The surface our binder covered was a patch of TusB, a protein from the Vibrionaceae. Helices supplied most of it, with neighbouring strands and loops completing the site, and it mixed hydrophobic side chains with charged ones. The binder was a nanobody of 117 residues. Every structure and binding outcome here was predicted by computer, and none was measured.

The target sequence was: MLHIVKSLNKLDLALQYRLNGDDILLVESATYAGNPKYYRHALLKRVLDNVFLLEEDVIARGILNLISDHISLISFDDFVELTAKHAQSISW

The starting nanobody was: QVQLQESGGGLVEAGGSLRLSCLGSGLPLSDYITGWFRQAPGKEREFVASIYFRVGSTNYADSVKGRFTISRDNAKNTVYLQMSSLKPEDTAVYYCAGVNYDTGAVWGQGTQVTVSS

Co-folded model of the target and the binder:
Amino acid sequence: MLHIVKSLNKLDLALQYRLNGDDILLVESATYAGNPKYYRHALLKRVLDNVFLLEEDVIARGILNLISDHISLISFDDFVELTAKHAQSISW
Amino acid sequence: QVQLQESGGGLVEAGGSLRLSCLGSGLPLSDYITGWFRQAPGKEREFVASIYFRVGSTNYADSVKGRFTISRDNAKNTVYLQMSSLKPEDTAVYYCAGVNYDTGAVWGQGTQVTVSS
Repeated sequence: MLHIVKSLNKLDLALQYRLNGDDILLVESATYAGNPKYYRHALLKRVLDNVFLLEEDVIARGILNLISDHISLISFDDFVELTAKHAQSISW
Repeated sequence: QVQLQESGGGLVEAGGSLRLSCLGSGLPLSDYITGWFRQAPGKEREFVASIYFRVGSTNYADSVKGRFTISRDNAKNTVYLQMSSLKPEDTAVYYCAGVNYDTGAVWGQGTQVTVSS
């Protein structure tokens, strides 16, 4: 399943519902979770291989230089591929 | 129901130009990151260009930079791909795609572009 997380206050719940093999795409304000100074950033450490930030949102919000080097940025083409990889998507 | 419909494909000589159109119905494309992919016979589908819905920032594959321009007309709910300096290597079926945070991806049917030498 693909979890599209739009807001920071839904990140904990999305992580609780995540099953092994699910991917997480952070978009809009949820992209701030990629900043190591975000107080709950450590929640991402166990799922780093399956967490992605939408680069277009990161750039539009001016936070590209704040994002951890360990978190993958993806763009439109990868977003399209993520939706094809999973049978279902859920938005938070 | 959300649909994308491409048009503007055809046969063109090398060095020529074409403009592809992607018309959205049942959705405002201003709420989507929209883009183009292409697939040549026997090859994998590859990214061509995209346009971000907020500020209209664009991204291009290296193979088309400087030759292709993506643009959007929100009043017509249409995204365009202006293709210039076409090469035989640009011959492919071109697909419009859109992604939205709530609904995921939507695809058009494709339009054939053939560049003759």

Numbering runs sequentially along each chain, not by an antibody convention. In the starting model, the binder's I33, F37, F47, S50 and V99 gathered around target F76, while its W107 leaned on target V80. The binder's Y52 and Y101 both hydrogen-bonded to target D57, and its R54 and D102 formed salt bridges with target E28 and K6, respectively. A script chose the substitutions, making each mutant from the running best, initially this starting design.

We began with T34→A in CDR1, plus S50→I and N59→R in CDR2. Think of that set as a large downgrade to predicted binding. S50 had rested against target F76, while T34 and N59 had only grazed target F76 and S75, respectively. The mutant could not be placed reliably on the target. A branched isoleucine may have crowded the phenylalanine, but the three substitutions could not be judged separately.

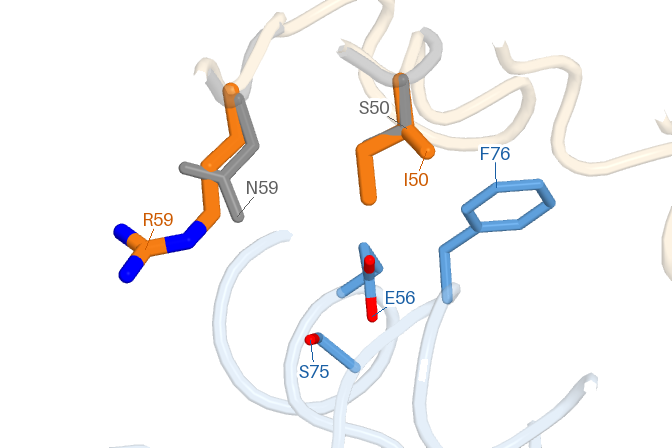
S50→I and N59→R are laid onto the earlier pose near target E56, S75 and F76, with old side chains gray, new ones orange and target residues blue. Only one of the repeated predictions is pictured each time, with dashes for its possible hydrogen bonds; the text counts only contacts that most of the models share.

The binder with G35→M, in CDR1, was a far weaker predicted hit than the running best. The glycine had just brushed target F76, and with methionine no convincing complex emerged. Glycine has no side chain, so the likely reading is that a long one found no room there.

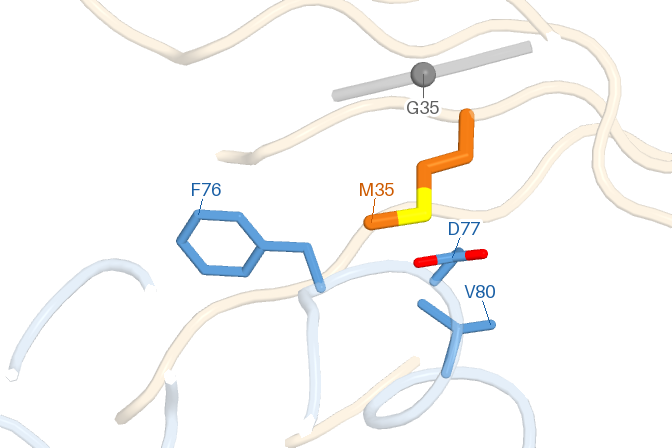
G35→M is shown with target F76, D77 and V80.

V99→A, in CDR3, yielded a binder predicted to grip the target less firmly than the running best. Valine had nestled against the target's hydrophobic F76, F79 and V80, whereas the mutant's placement was uncertain. Trimming two methyl groups probably left that greasy patch less well filled.

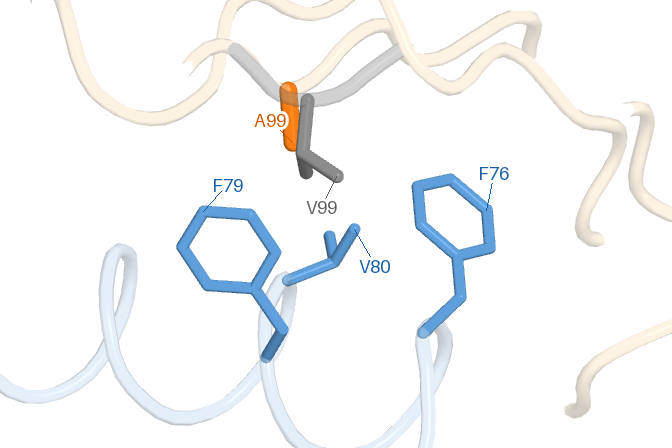
V99→A is shown with target F76, F79 and V80.

With Y52→L, in CDR2, the modelled interaction suffered badly. The tyrosine had lain against target E56, D57 and A60 and hydrogen-bonded to that aspartate. Leucine offers neither a flat ring nor a hydroxyl, and either loss might explain why the mutant settled into no clear position.

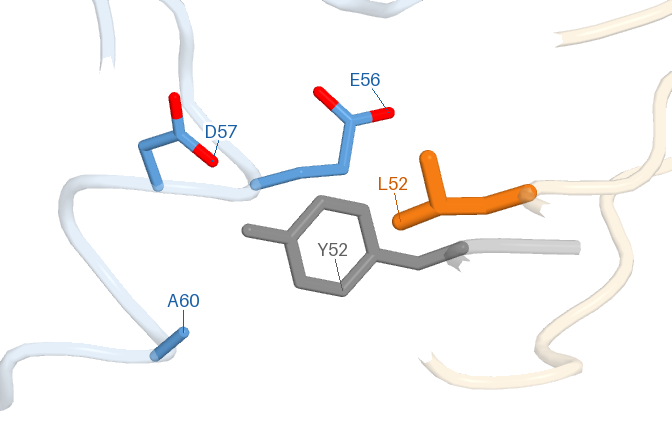
Y52→L is shown beside target E56, D57 and A60.

Next came I33→Y, Y52→V and Y101→F together. One would expect this mutant to bind far more weakly than the running best. I33 had touched target F76, and both original tyrosines had hydrogen-bonded to target D57. Neither valine nor phenylalanine can supply that side-chain bond, which suggests a cause, although the extra bulk at 33 could also have mattered. There was no dependable structure to consult.

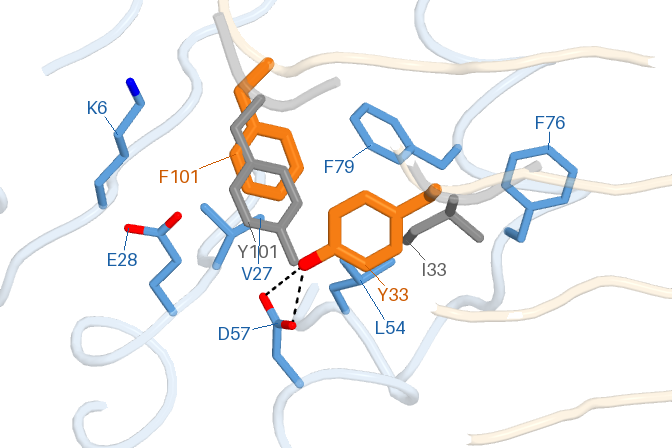
Y101→F and I33→Y are shown among target residues including K6, D57, F76 and F79.

In our computations, D102→G in CDR3 was predicted to weaken binding greatly. The aspartate had paired with target K6, and its replacement left the binding arrangement unresolved. Losing the negative charge was a plausible reason, though glycine may also have loosened the loop.

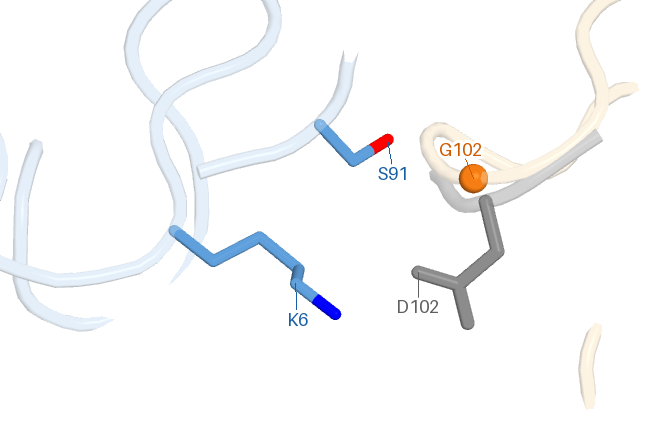
D102→G is laid onto the earlier pose beside target K6 and S91.

Now take Y52→F, and think of it as a large downgrade to predicted binding. This substitution kept the ring and removed only the hydroxyl that had bonded to target D57, yet no trustworthy complex remained. Taken with the leucine result, it suggested that hydrophobic contact alone was insufficient here, and that the target's carboxylate needed its hydrogen-bond donor.

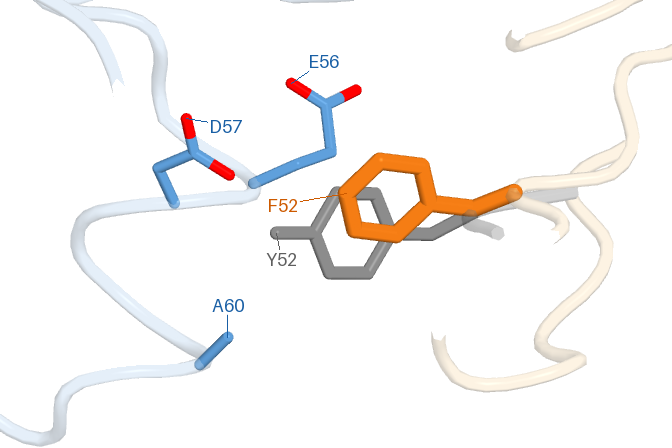
Y52→F is shown beside target E56, D57 and A60.

The binder with Y52→H, Y101→F and G104→A came out as a much weaker predicted hit than the running best. G104, in CDR3, had merely skimmed target T83, while the tyrosines had held target D57. Histidine can donate a hydrogen bond, but its shorter reach may not have sufficed. With three changes and no reliable placement, that remained a guess.

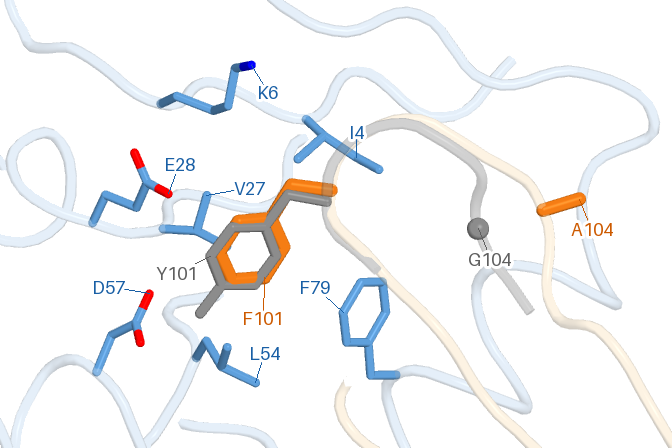
Y101→F and G104→A are shown with target residues including I4, K6, D57 and F79.

G35→A, Y101→M and D102→Y yielded a binder expected to hold the target far less firmly than the running best. Y101 had been well embedded, touching target K6, V27, E28, L54 and F79, with its backbone bonded to target S91. The new contacts could not be established. Removing the donor to target D57, removing the charge beside target K6, or adding a methyl near target F76 could each have contributed.

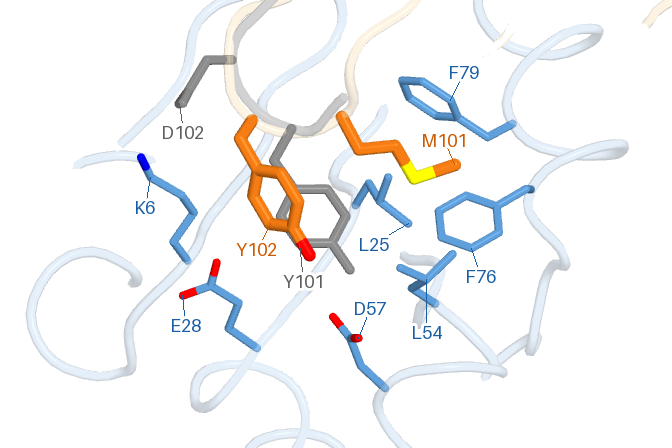
Y101→M and D102→Y are shown with target residues including K6, E28, D57 and F79.

When D31→N and T34→V in CDR1 were combined with G104→P, the predicted interaction suffered severely. D31 had made no consistent contact, and T34 and G104 had only glancing ones, with target F76 and T83. The mutant had no well-defined bound position, and those sparse contacts did not explain why.

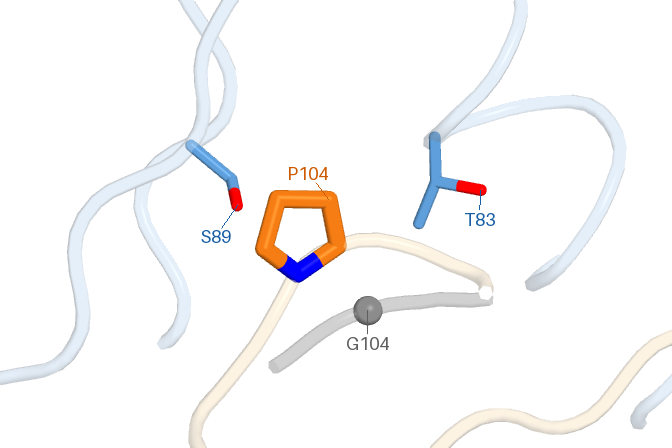
G104→P is shown near target T83 and S89.

Then came T103→G, in CDR3. One would expect this mutant to bind more tightly than the running best, and it took over that role. Threonine had made no lasting contact, whereas glycine lightly touched target I4, T83 and S89. Such faint contacts explained little by themselves; perhaps dropping a branched side chain let the loop lie more comfortably against the surface.

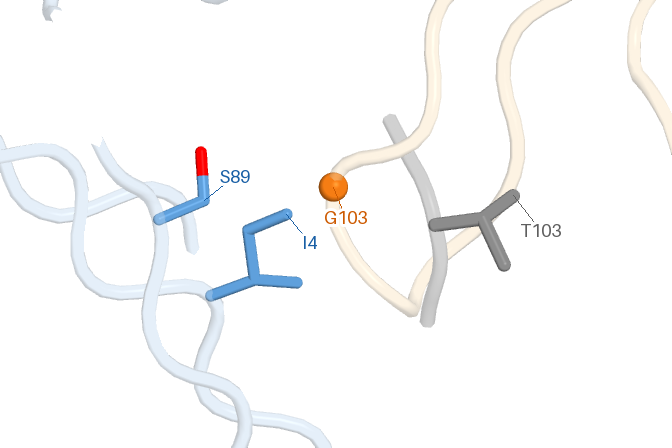
T103→G is shown near target I4 and S89.

On that background, V55→G and S57→M in CDR2, together with V99→I, were predicted to strengthen binding, and all three were carried forward. Position 55 had no steady contact before or after. Serine 57 had none either, but methionine reached target E56, I59 and A60. Isoleucine 99 kept valine's contacts with target F76, F79 and V80 and added target T83. Broader packing seemed a reasonable explanation, though no single substitution could claim it.

There were trades elsewhere. The binder's Y101 gained packing against target D57 and lost it against target L54, and its A105 met target V80. Its Y52 stopped packing against target D57, and its R54 lost the salt bridge to target E28.

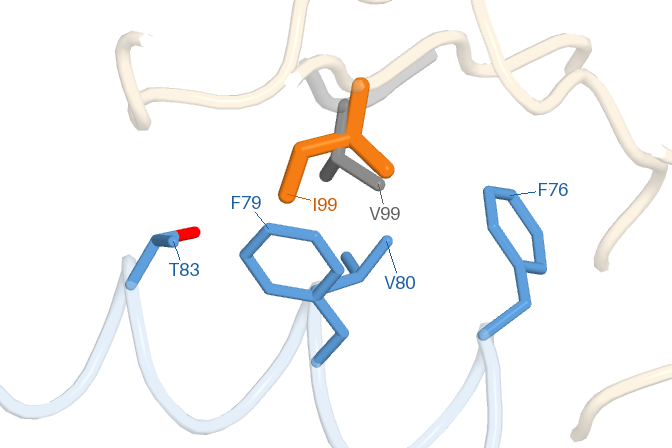
V99→I is shown with target F76, F79, V80 and T83.

Consider N100→Y, Y101→N and G104→N, all in CDR3. Think of them as a steep downgrade in predicted binding from the running best. N100 and G104 had been marginal at the interface, but Y101 had lain against target K6, V27, E28 and D57. Asparagine was probably too short to replace that ring and its hydrogen bond, although the mutant's uncertain placement left the other substitutions under suspicion too.

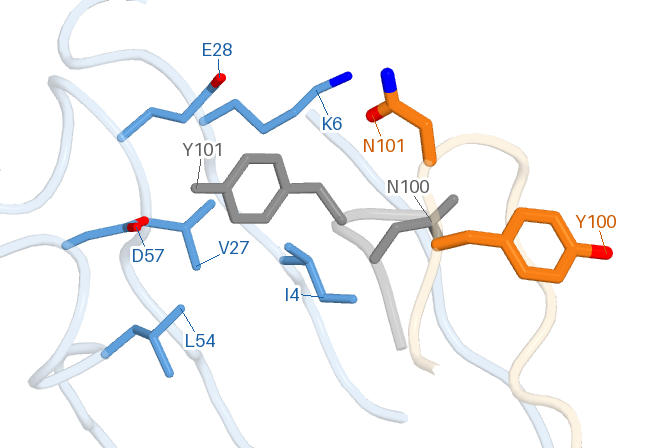
Y101→N and N100→Y are laid onto the earlier pose near target residues including K6, V27, E28 and D57.

The binder with I33→L, D102→E and G104→P was a stronger predicted hit, and it became the running best. Leucine kept the contact with target F76 and added target L54 and E56. By this stage D102 no longer bridged to target K6 and only brushed target I4, S89 and S91. Glutamate, a methylene longer, restored the bridge and hydrogen-bonded to target S91, while the binder's Y101 regained target F79.

Proline 104 just grazed target T83, much as glycine had. It had also appeared in an earlier mutant that fared poorly, so a group's result need not apply to each member. Here, better reach at 33 and 102 plausibly helped, but neither was tested alone.

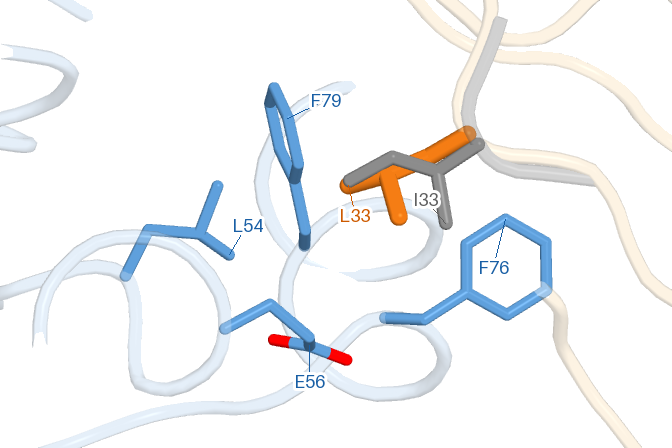
I33→L is shown with target L54, E56, F76 and F79.

S50→T, N59→R and I99→L yielded a binder predicted to grip far less firmly than the running best. Threonine still touched target F76. Where N59 had skimmed target E56, arginine made a hydrogen bond to target S75 and a salt bridge to target D77, and the binder's Y101 picked up target L54. Leucine kept target F76, F79 and V80 but lost target T83. These contacts did not account for so large a drop. Crowding at 50 or a poorer shape at 99 was possible; in any case, new polar contacts did not guarantee a better prediction.

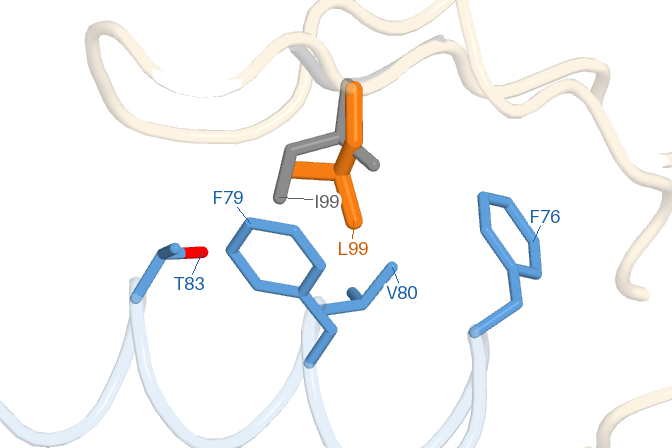
I99→L is shown with target F76, F79, V80 and T83.

With S50→L, N100→W and E102→Q, the modelled interaction suffered heavily against the running best. S50 had sat against target F76, N100 had brushed target F79, and E102 had engaged target K6 and S91. No credible complex was found for the mutant. Glutamine keeps glutamate's length but lacks its charge, so a lost salt bridge was one candidate cause, and the added bulk at 50 and 100 was another.

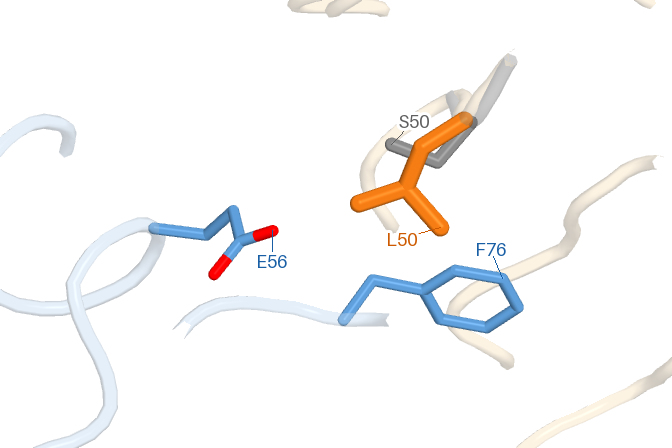
S50→L is laid onto the earlier pose beside target E56 and F76.

The best design overall therefore carried I33→L, V55→G, S57→M, V99→I, D102→E, T103→G and G104→P. Its predicted binding was far better than that of the start, and its interface was modelled with confidence.

Its sequence was: QVQLQESGGGLVEAGGSLRLSCLGSGLPLSDYLTGWFRQAPGKEREFVASIYFRGGMTNYADSVKGRFTISRDNAKNTVYLQMSSLKPEDTAVYYCAGINYEGPAVWGQGTQVTVSS

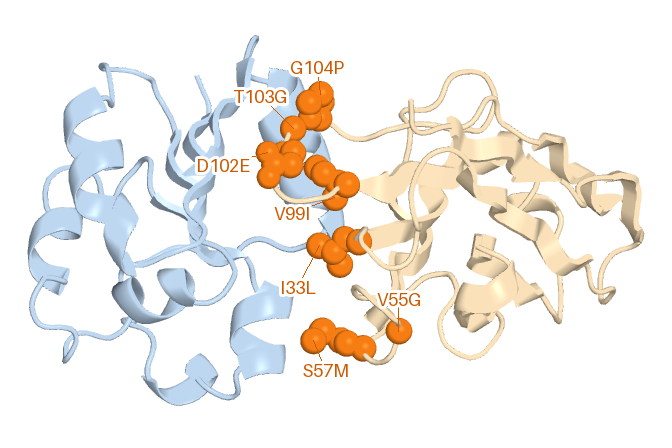
The whole final complex is shown with the target pale blue, the binder pale orange and the side chains that differ from the start as orange spheres.

So what did this target want from a binder? The predictions favored hydrophobic cover over target F76, F79 and V80, supplied by the binder's framework F37, F47 and W107, along with L33, A105 and a beta-branched residue at 99, isoleucine in the best design. They favored tyrosines at binder positions 52 and 101, both donating hydrogen bonds to target D57, with the cleanest evidence at 52. They also favored an acidic side chain at 102 within reach of target K6, and glycine at 103. Methionine at 57, lying across target E56, I59 and A60, belonged to a favorable combination.

The predictions argued against removing the hydroxyl at binder position 52, shrinking 99 to alanine, giving up the acid at 102, or putting a long side chain at 35. Replacing the binder's Y101 or enlarging its S50 also looked best avoided, although those changes were only ever tried in company with others.